Minibinder variants against a Uma2 family endonuclease

The target was a Uma2 family endonuclease from Acidobacteriota, possibly just one domain of it.

Target sequence: MSAVLEIQKTAPKTEVFQNGQILDARLISVKEYDQMIEYGILTTKDKVELLYGVIIKKTPKGTKHAALNDLVGEIFREKLRNQIIVRNQNPIVLDDFSEPEPDIVLAKPPREKYFENHPTPEDILLIVEISDTTLGRDRFAKGSAYAKAGIRQYLVLNVAEETVEDYRNPSADGYGSKQTLRKNESFTLDAFPEIEIKVDDLF

Starting binder: GKEELIELLKELEALLDKHPDEFGRLRENVEDLREALENNEISIEEVKDAQNIYFIQHGERIRKNGHDDIRDVFRRIIQVPN

Co-folded model of the target and the binder:
Amino acid sequence: MSAVLEIQKTAPKTEVFQNGQILDARLISVKEYDQMIEYGILTTKDKVELLYGVIIKKTPKGTKHAALNDLVGEIFREKLRNQIIVRNQNPIVLDDFSEPEPDIVLAKPPREKYFENHPTPEDILLIVEISDTTLGRDRFAKGSAYAKAGIRQYLVLNVAEETVEDYRNPSADGYGSKQTLRKNESFTLDAFPEIEIKVDDLF
Amino acid sequence: GKEELIELLKELEALLDKHPDEFGRLRENVEDLREALENNEISIEEVKDAQNIYFIQHGERIRKNGHDDIRDVFRRIIQVPN
Repeated sequence: MSAVLEIQKTAPKTEVFQNGQILDARLISVKEYDQMIEYGILTTKDKVELLYGVIIKKTPKGTKHAALNDLVGEIFREKLRNQIIVRNQNPIVLDDFSEPEPDIVLAKPPREKYFENHPTPEDILLIVEISDTTLGRDRFAKGSAYAKAGIRQYLVLNVAEETVEDYRNPSADGYGSKQTLRKNESFTLDAFPEIEIKVDDLF
Repeated sequence: GKEELIELLKELEALLDKHPDEFGRLRENVEDLREALENNEISIEEVKDAQNIYFIQHGERIRKNGHDDIRDVFRRIIQVPN
């Protein structure tokens, strides 16, 4: 394999907390992260994603999470058909330092756009995280990253409460609004305002 | 434990309130995190994970602008036993 690993000579640094200690850390760019995957340093066995320049481990998914992921993806495919590309647990590139793998992404057609590049915020119509054991990360860490990237609508499906948290009005510092929807309620899609999703159909 | 963490989050909120132009949204995020903990929606471990991400997101500003008090509260939060 004849490849060149590009490493930032003046890569940004930050402090991170590990094992009760503050450590100085060199942040990893999306470009560097993609090269680690290309060269086989990271594989699917590692079960990681990149968030704020830090490679983090993904939480194992239980059977209820998997079943809901399948159901929710099917609902969007049925309601929107050719108007979207539904991606399941595949990478997106938010900026130079975050490449998460959300449970569900609705991306703009055509599918051929994604043969060479992962979706970026301009391609993304909706992100959904299904939170069984990951509510804190989905609400607060990933929510901040998606809002900073300008993702116009972000949904957290809270498995334990059987609710949908609908986040809108993104800014550099977070989402400006949150609406929690429960049984017998519904929400719309920002990108397709005529589409109504009933909470009862998701749980 | 949980009560200690809640008090530290309140302390952080008070410190962030002194700098609303710098930390207004972070202040709101910390309040939301504390409320989720108080309501038993998230665990101590999840609070620590979120705080680590907030520290990564805001840490350069905290360090460069001399907010040693804010940095110290973040450190104390991660040291709370689960």

All structures and binding outcomes here were computed, and none was checked by experiment.

The first mutant carried Ile53Phe in the binder's third helix, where the isoleucine had rested against target Tyr52 and Ala141. The predicted gain was large, and this mutant became the baseline. The phenylalanine kept both partners and also reached target Leu51 and Ile56, while binder Asp49 picked up a salt bridge to target Arg137. The ring probably filled a hydrophobic patch that isoleucine had only partly covered.

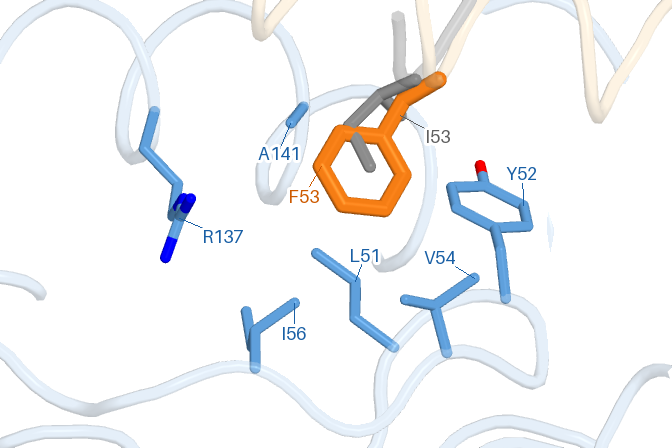
Ile53Phe, with the old side chain in gray, the new one in orange, and target residues including Leu51, Tyr52, Ile56 and Ala141 in blue. In every panel, a dashed line is a polar contact in that particular model; only those that persist from model to model count as bonds in the text.

Leu33Met changed a second-helix residue that lay against target Phe140. It was predicted to improve binding and was kept. Methionine touched the same ring, and binder Ala36 lost its contact there, so the contacts alone did not explain the gain. Perhaps the flexible, unbranched side chain fitted the ring better.

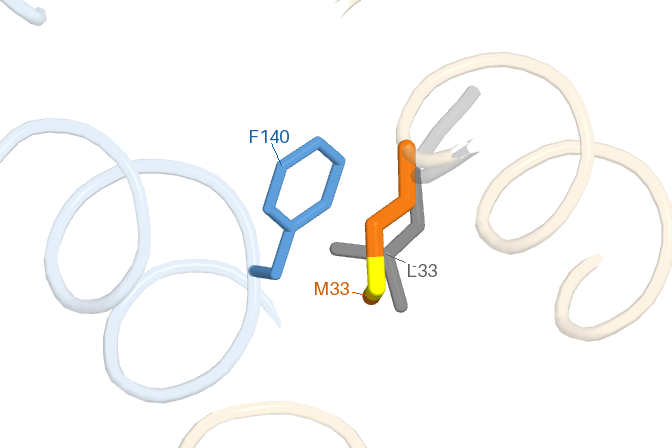
Leu33Met with target Phe140.

Asp32Leu and Arg63Leu came together. In the second helix, Asp32 had leaned on target Phe140, and in the third, Arg63 had grazed target Lys13 and Thr14. The predicted effect was negative, so the baseline stood. Leu32 only brushed Phe140, and Leu63 found no lasting partner. Two charged residues had apparently been traded for hydrophobic ones with little to bury against.

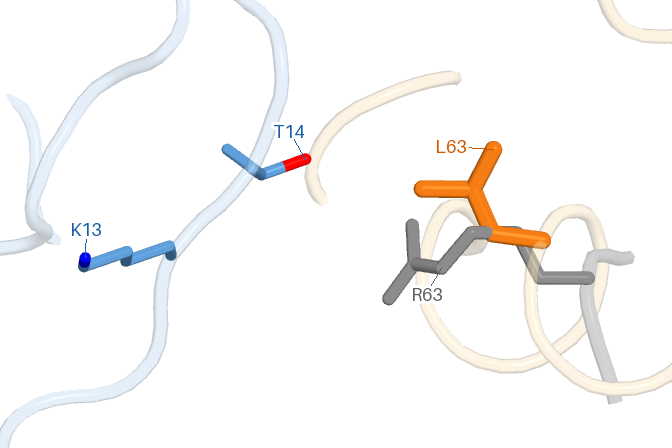
Arg63Leu with target Lys13 and Thr14.

The next mutant combined Asp49Arg, at the salt bridge to target Arg137, with Ile78Tyr, at a fourth-helix contact with target Phe17. It was a poorer predicted binder and was dropped. Tyr78 retained Phe17 and added target Gln18, but Arg49 made no stable contact. Placing a positive charge near Arg137 was a plausible cause, although neither mutation was tried alone.

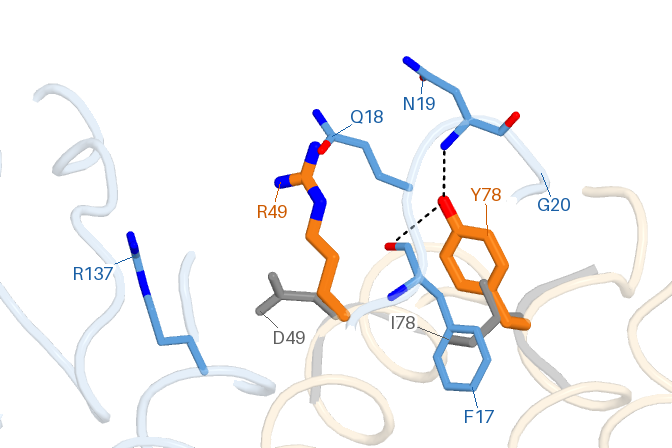
Ile78Tyr and Asp49Arg with target Phe17, Gln18 and Arg137.

Asn52Tyr replaced a third-helix asparagine that touched target Phe17 and hydrogen-bonded to its backbone. Predicted binding was essentially unchanged, and the asparagine stayed. The tyrosine lay against target Val16 and Phe17 without the hydrogen bond, so added packing may have roughly offset the lost polar interaction.

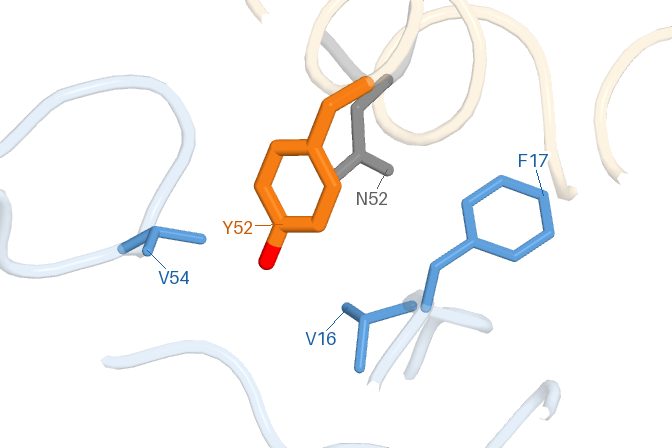
Asn52Tyr with target Val16, Phe17 and Val54.

Phe55Tyr and Ile56Leu altered neighbors in the third helix. Binder Phe55 had contacted target Glu15 and Phe17, and binder Ile56 had contacted target Thr14 and Val16. The predicted effect was neutral, and neither was adopted. Tyr55 hydrogen-bonded to Glu15, and Leu56 exchanged Val16 for target Tyr52 and Val54. Binder Arg63 now touched Glu15, but binder Asn52 lost its hold on Phe17. These changes may have canceled out.

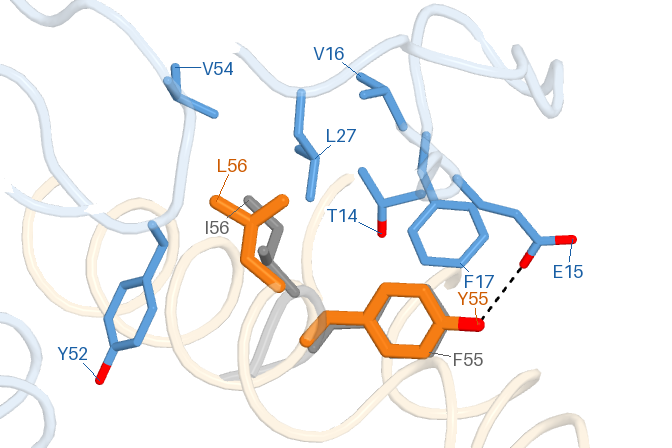
Ile56Leu and Phe55Tyr with target Thr14, Glu15, Val16, Phe17, Tyr52 and Val54.

Met33Tyr, at the contact with target Phe140, was paired with Phe74Trp, at a fourth-helix position that only skimmed target Phe17. The result was a large predicted loss, leaving the baseline in place. Tyr33 still met Phe140, but binder Tyr54 no longer did, and Trp74 had no consistent partner. A new contact between binder Ile56 and target Tyr52 did not compensate. Either larger ring may have been too bulky for its site.

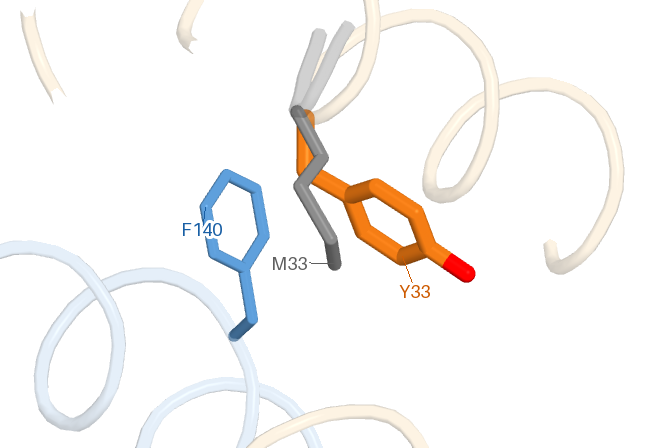
Met33Tyr with target Phe140.

In the fourth helix, Arg71Lys changed a residue salt-bridged to target Glu15, and Arg75Gln changed one lying across target Phe17 and Ile22. Predicted binding hardly moved, and both arginines were retained. Lysine preserved the salt bridge and glutamine preserved the packing, which suggested that neither job strictly required arginine.

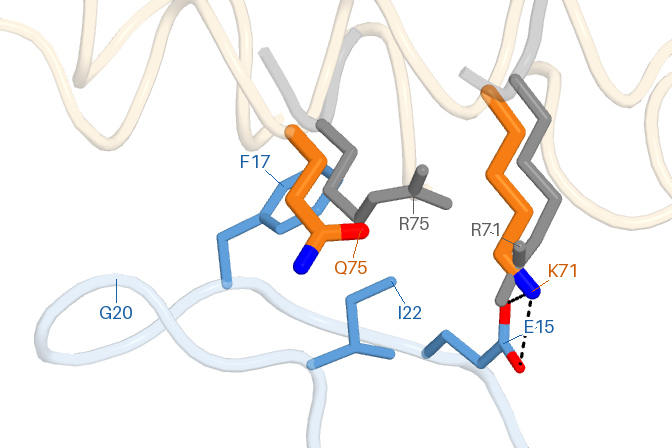
Arg75Gln and Arg71Lys with target Glu15, Phe17, Gly20 and Ile22.

Gln57Met replaced a third-helix glutamine that both touched and hydrogen-bonded to target Tyr52. This mutant was about as good a predicted binder as the baseline and was not carried forward. Methionine left Tyr52 and settled against target Ser144, apparently swapping one interaction for another of similar worth.

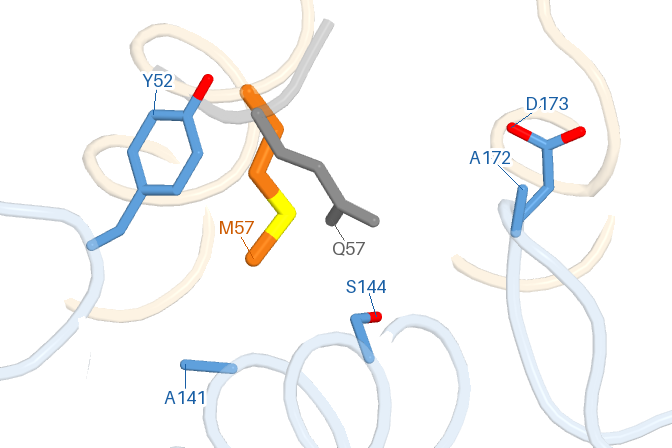
Gln57Met with target Tyr52, Ser144 and nearby residues.

Ile56Tyr returned to the binder position that sat on target Thr14 and Val16. It was predicted to impair binding severely and was discarded. The tyrosine kept Thr14 but traded Val16 for target Val54, and binder Asn52 lost both its packing and its hydrogen bond with target Phe17. Similar losses had been tolerated in the mutant containing Leu56, so the bulk or polar tip of tyrosine seemed the likelier problem.

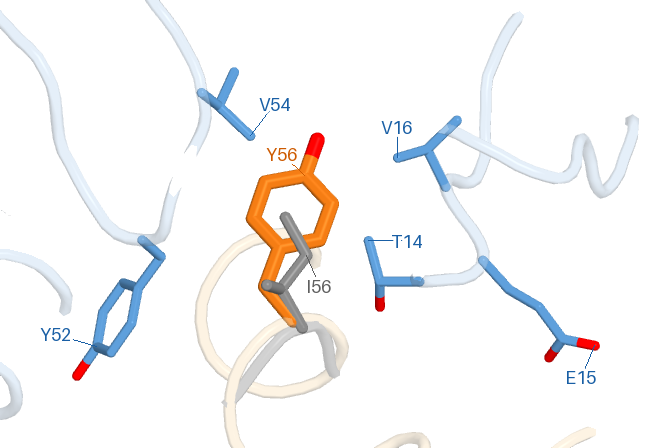
Ile56Tyr with target Thr14, Glu15, Val16, Tyr52 and Val54.

Ile42Leu, at a loop residue touching target Leu135, came with Phe74Val, at the glancing contact with target Phe17. The predicted effect was negative, and the pair was set aside. Leu42 added target Gly136 and Phe140, Val74 met Phe17, and binder Phe53 and Ile56 each found extra packing. However, binder Glu46 lost its hydrogen bond to the backbone of Gly136, which may have outweighed those additions.

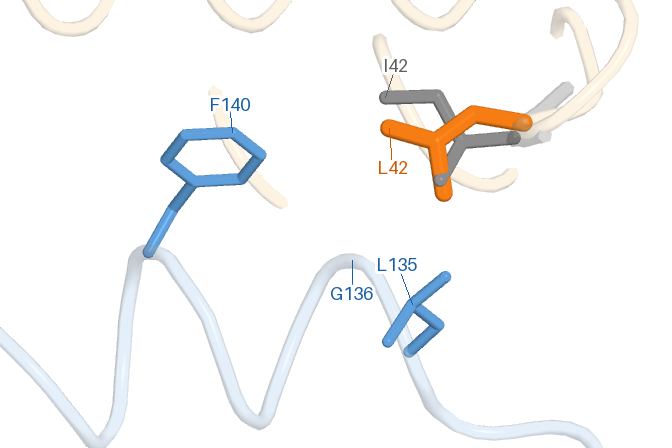
Ile42Leu with target Leu135, Gly136 and Phe140.

Arg25Asn and Glu46Pro followed. From the second helix, Arg25 had hydrogen-bonded to target Ser171 and stretched along Asp173, Gly174 and Gly176. From the third, Glu46 had bonded to the backbone of target Gly136. This was a far poorer predicted binder and was not kept. Asn25 made hydrogen bonds to the backbone of target Asp173 and Tyr175, but Pro46 scarcely reached Gly136. Proline could not replace glutamate's hydrogen bond and may have strained the helix, though losing the long arginine could also have mattered.

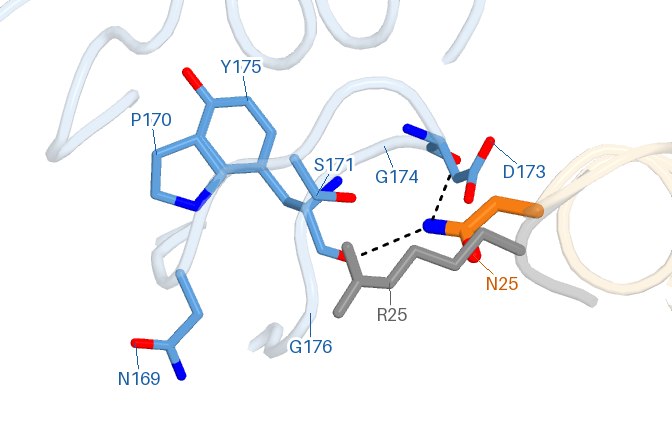
Arg25Asn with the target segment from Asn169 to Gly176.

Met33Leu, beside target Phe140, was combined with Arg75Tyr, beside target Phe17 and Ile22. The pair gave a predicted loss, and the baseline held. Both new residues kept the same partners, and binder Ala36 regained Phe140. Since methionine alone had outperformed leucine earlier, the reversion probably contributed, leaving the effect of Tyr75 uncertain.

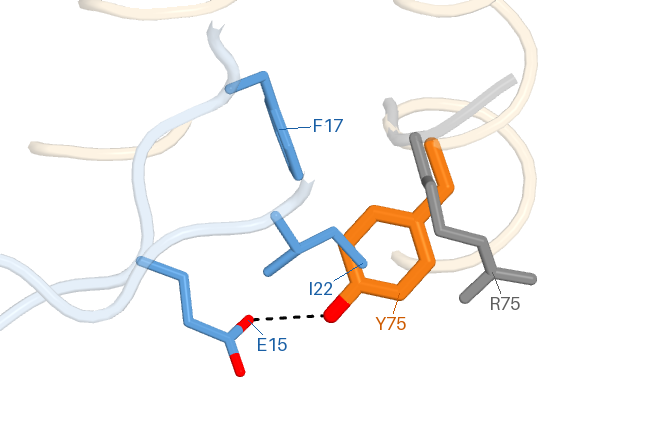
Arg75Tyr with target Glu15, Phe17 and Ile22.

Phe55Tyr then appeared with Gln57His. The phenylalanine had lain against target Glu15 and Phe17, and the glutamine had bonded to target Tyr52. Together the mutations were predicted to improve binding, and both entered the baseline. Tyr55 kept its packing and added a hydrogen bond to Glu15. His57 bonded to target Tyr52, Ser144 and the backbone of Ala172 and touched Lys148, while binder His58 met target Asp173. The richer polar network was a likely reason, although neither mutation was isolated.

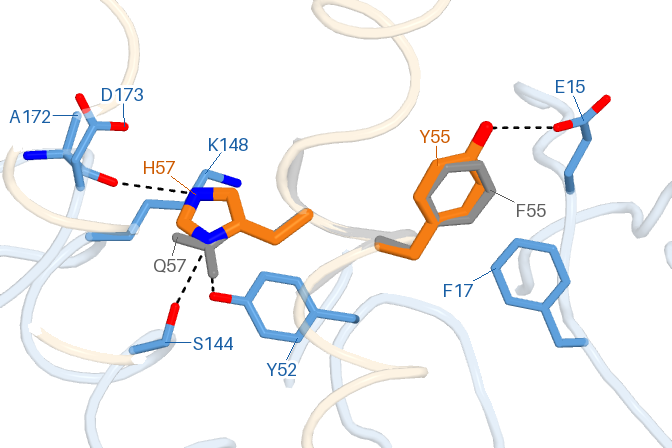
Gln57His and Phe55Tyr with target Glu15, Phe17, Tyr52, Ser144, Lys148 and Ala172.

Asp49Glu, at the salt bridge to target Arg137, was joined by Asn52Phe, at the residue bonded to the backbone of target Phe17. The predicted effect was positive, and both were kept. Glu49 maintained the bridge, while Phe52 left Phe17 for target Val16. Binder Ile42 gained target Phe140, whereas binder Arg75 lost target Ile22 and binder Gln79 lost a hydrogen bond to the backbone of target Gly20. A longer reach to Arg137 or the burial of Val16 might have helped, but tyrosine at binder position 52 had been neutral, so an aromatic ring was no sure explanation.

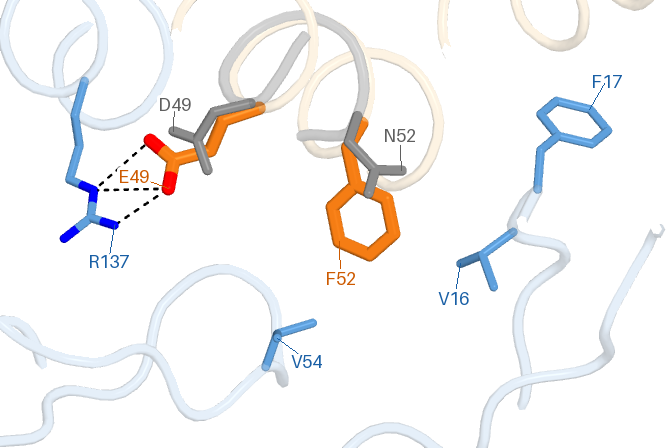
Asn52Phe and Asp49Glu with target Val16, Phe17, Val54 and Arg137.

That mutant was the best of the series, carrying Leu33Met, Asp49Glu, Asn52Phe, Ile53Phe, Phe55Tyr and Gln57His. It was a far better predicted binder than the start, and its interface was modelled with confidence.

Final binder: GKEELIELLKELEALLDKHPDEFGRLRENVEDMREALENNEISIEEVKEAQFFYYIHHGERIRKNGHDDIRDVFRRIIQVPN

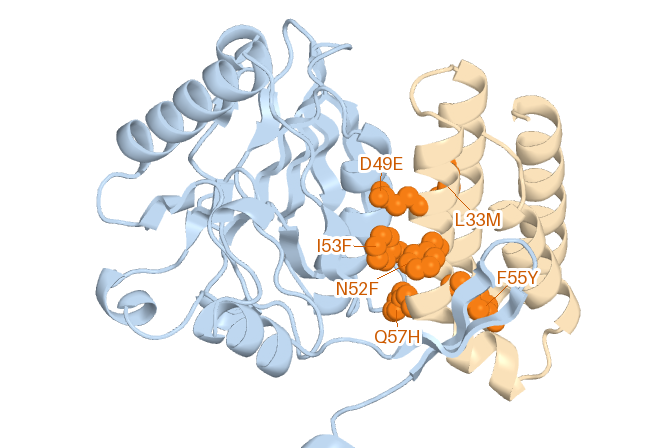
The whole final complex, with the target in pale blue, the binder in pale orange and the side chains that differ from the start as orange spheres.

Overall, the predictions favored a binder anchored by its third helix. The clearest preference was for phenylalanine at position 53, set against target Leu51, Tyr52, Val54, Ile56 and Ala141. Around it, they favored an acid at 49 for target Arg137, Glu46 for the backbone of target Gly136, and a medium-sized aliphatic residue at 56. Phe52 over target Val16, Tyr55 bonded to target Glu15, and His57 near target Tyr52 and Ala172 were favored too, though only as members of paired mutations. On the flanks, methionine at 33 suited target Phe140 best, either arginine or lysine at 71 served target Glu15, and binder positions 74, 75 and 78 covered target Phe17.

The predictions argued most directly against tyrosine at 56. With the caution due to double mutants, they also disfavored larger rings at 33 and 74, a positive charge at 49, proline at 46 with a shorter residue at 25, leucines at 32 and 63, and extra packing gained at the expense of the hydrogen bond to target Gly136.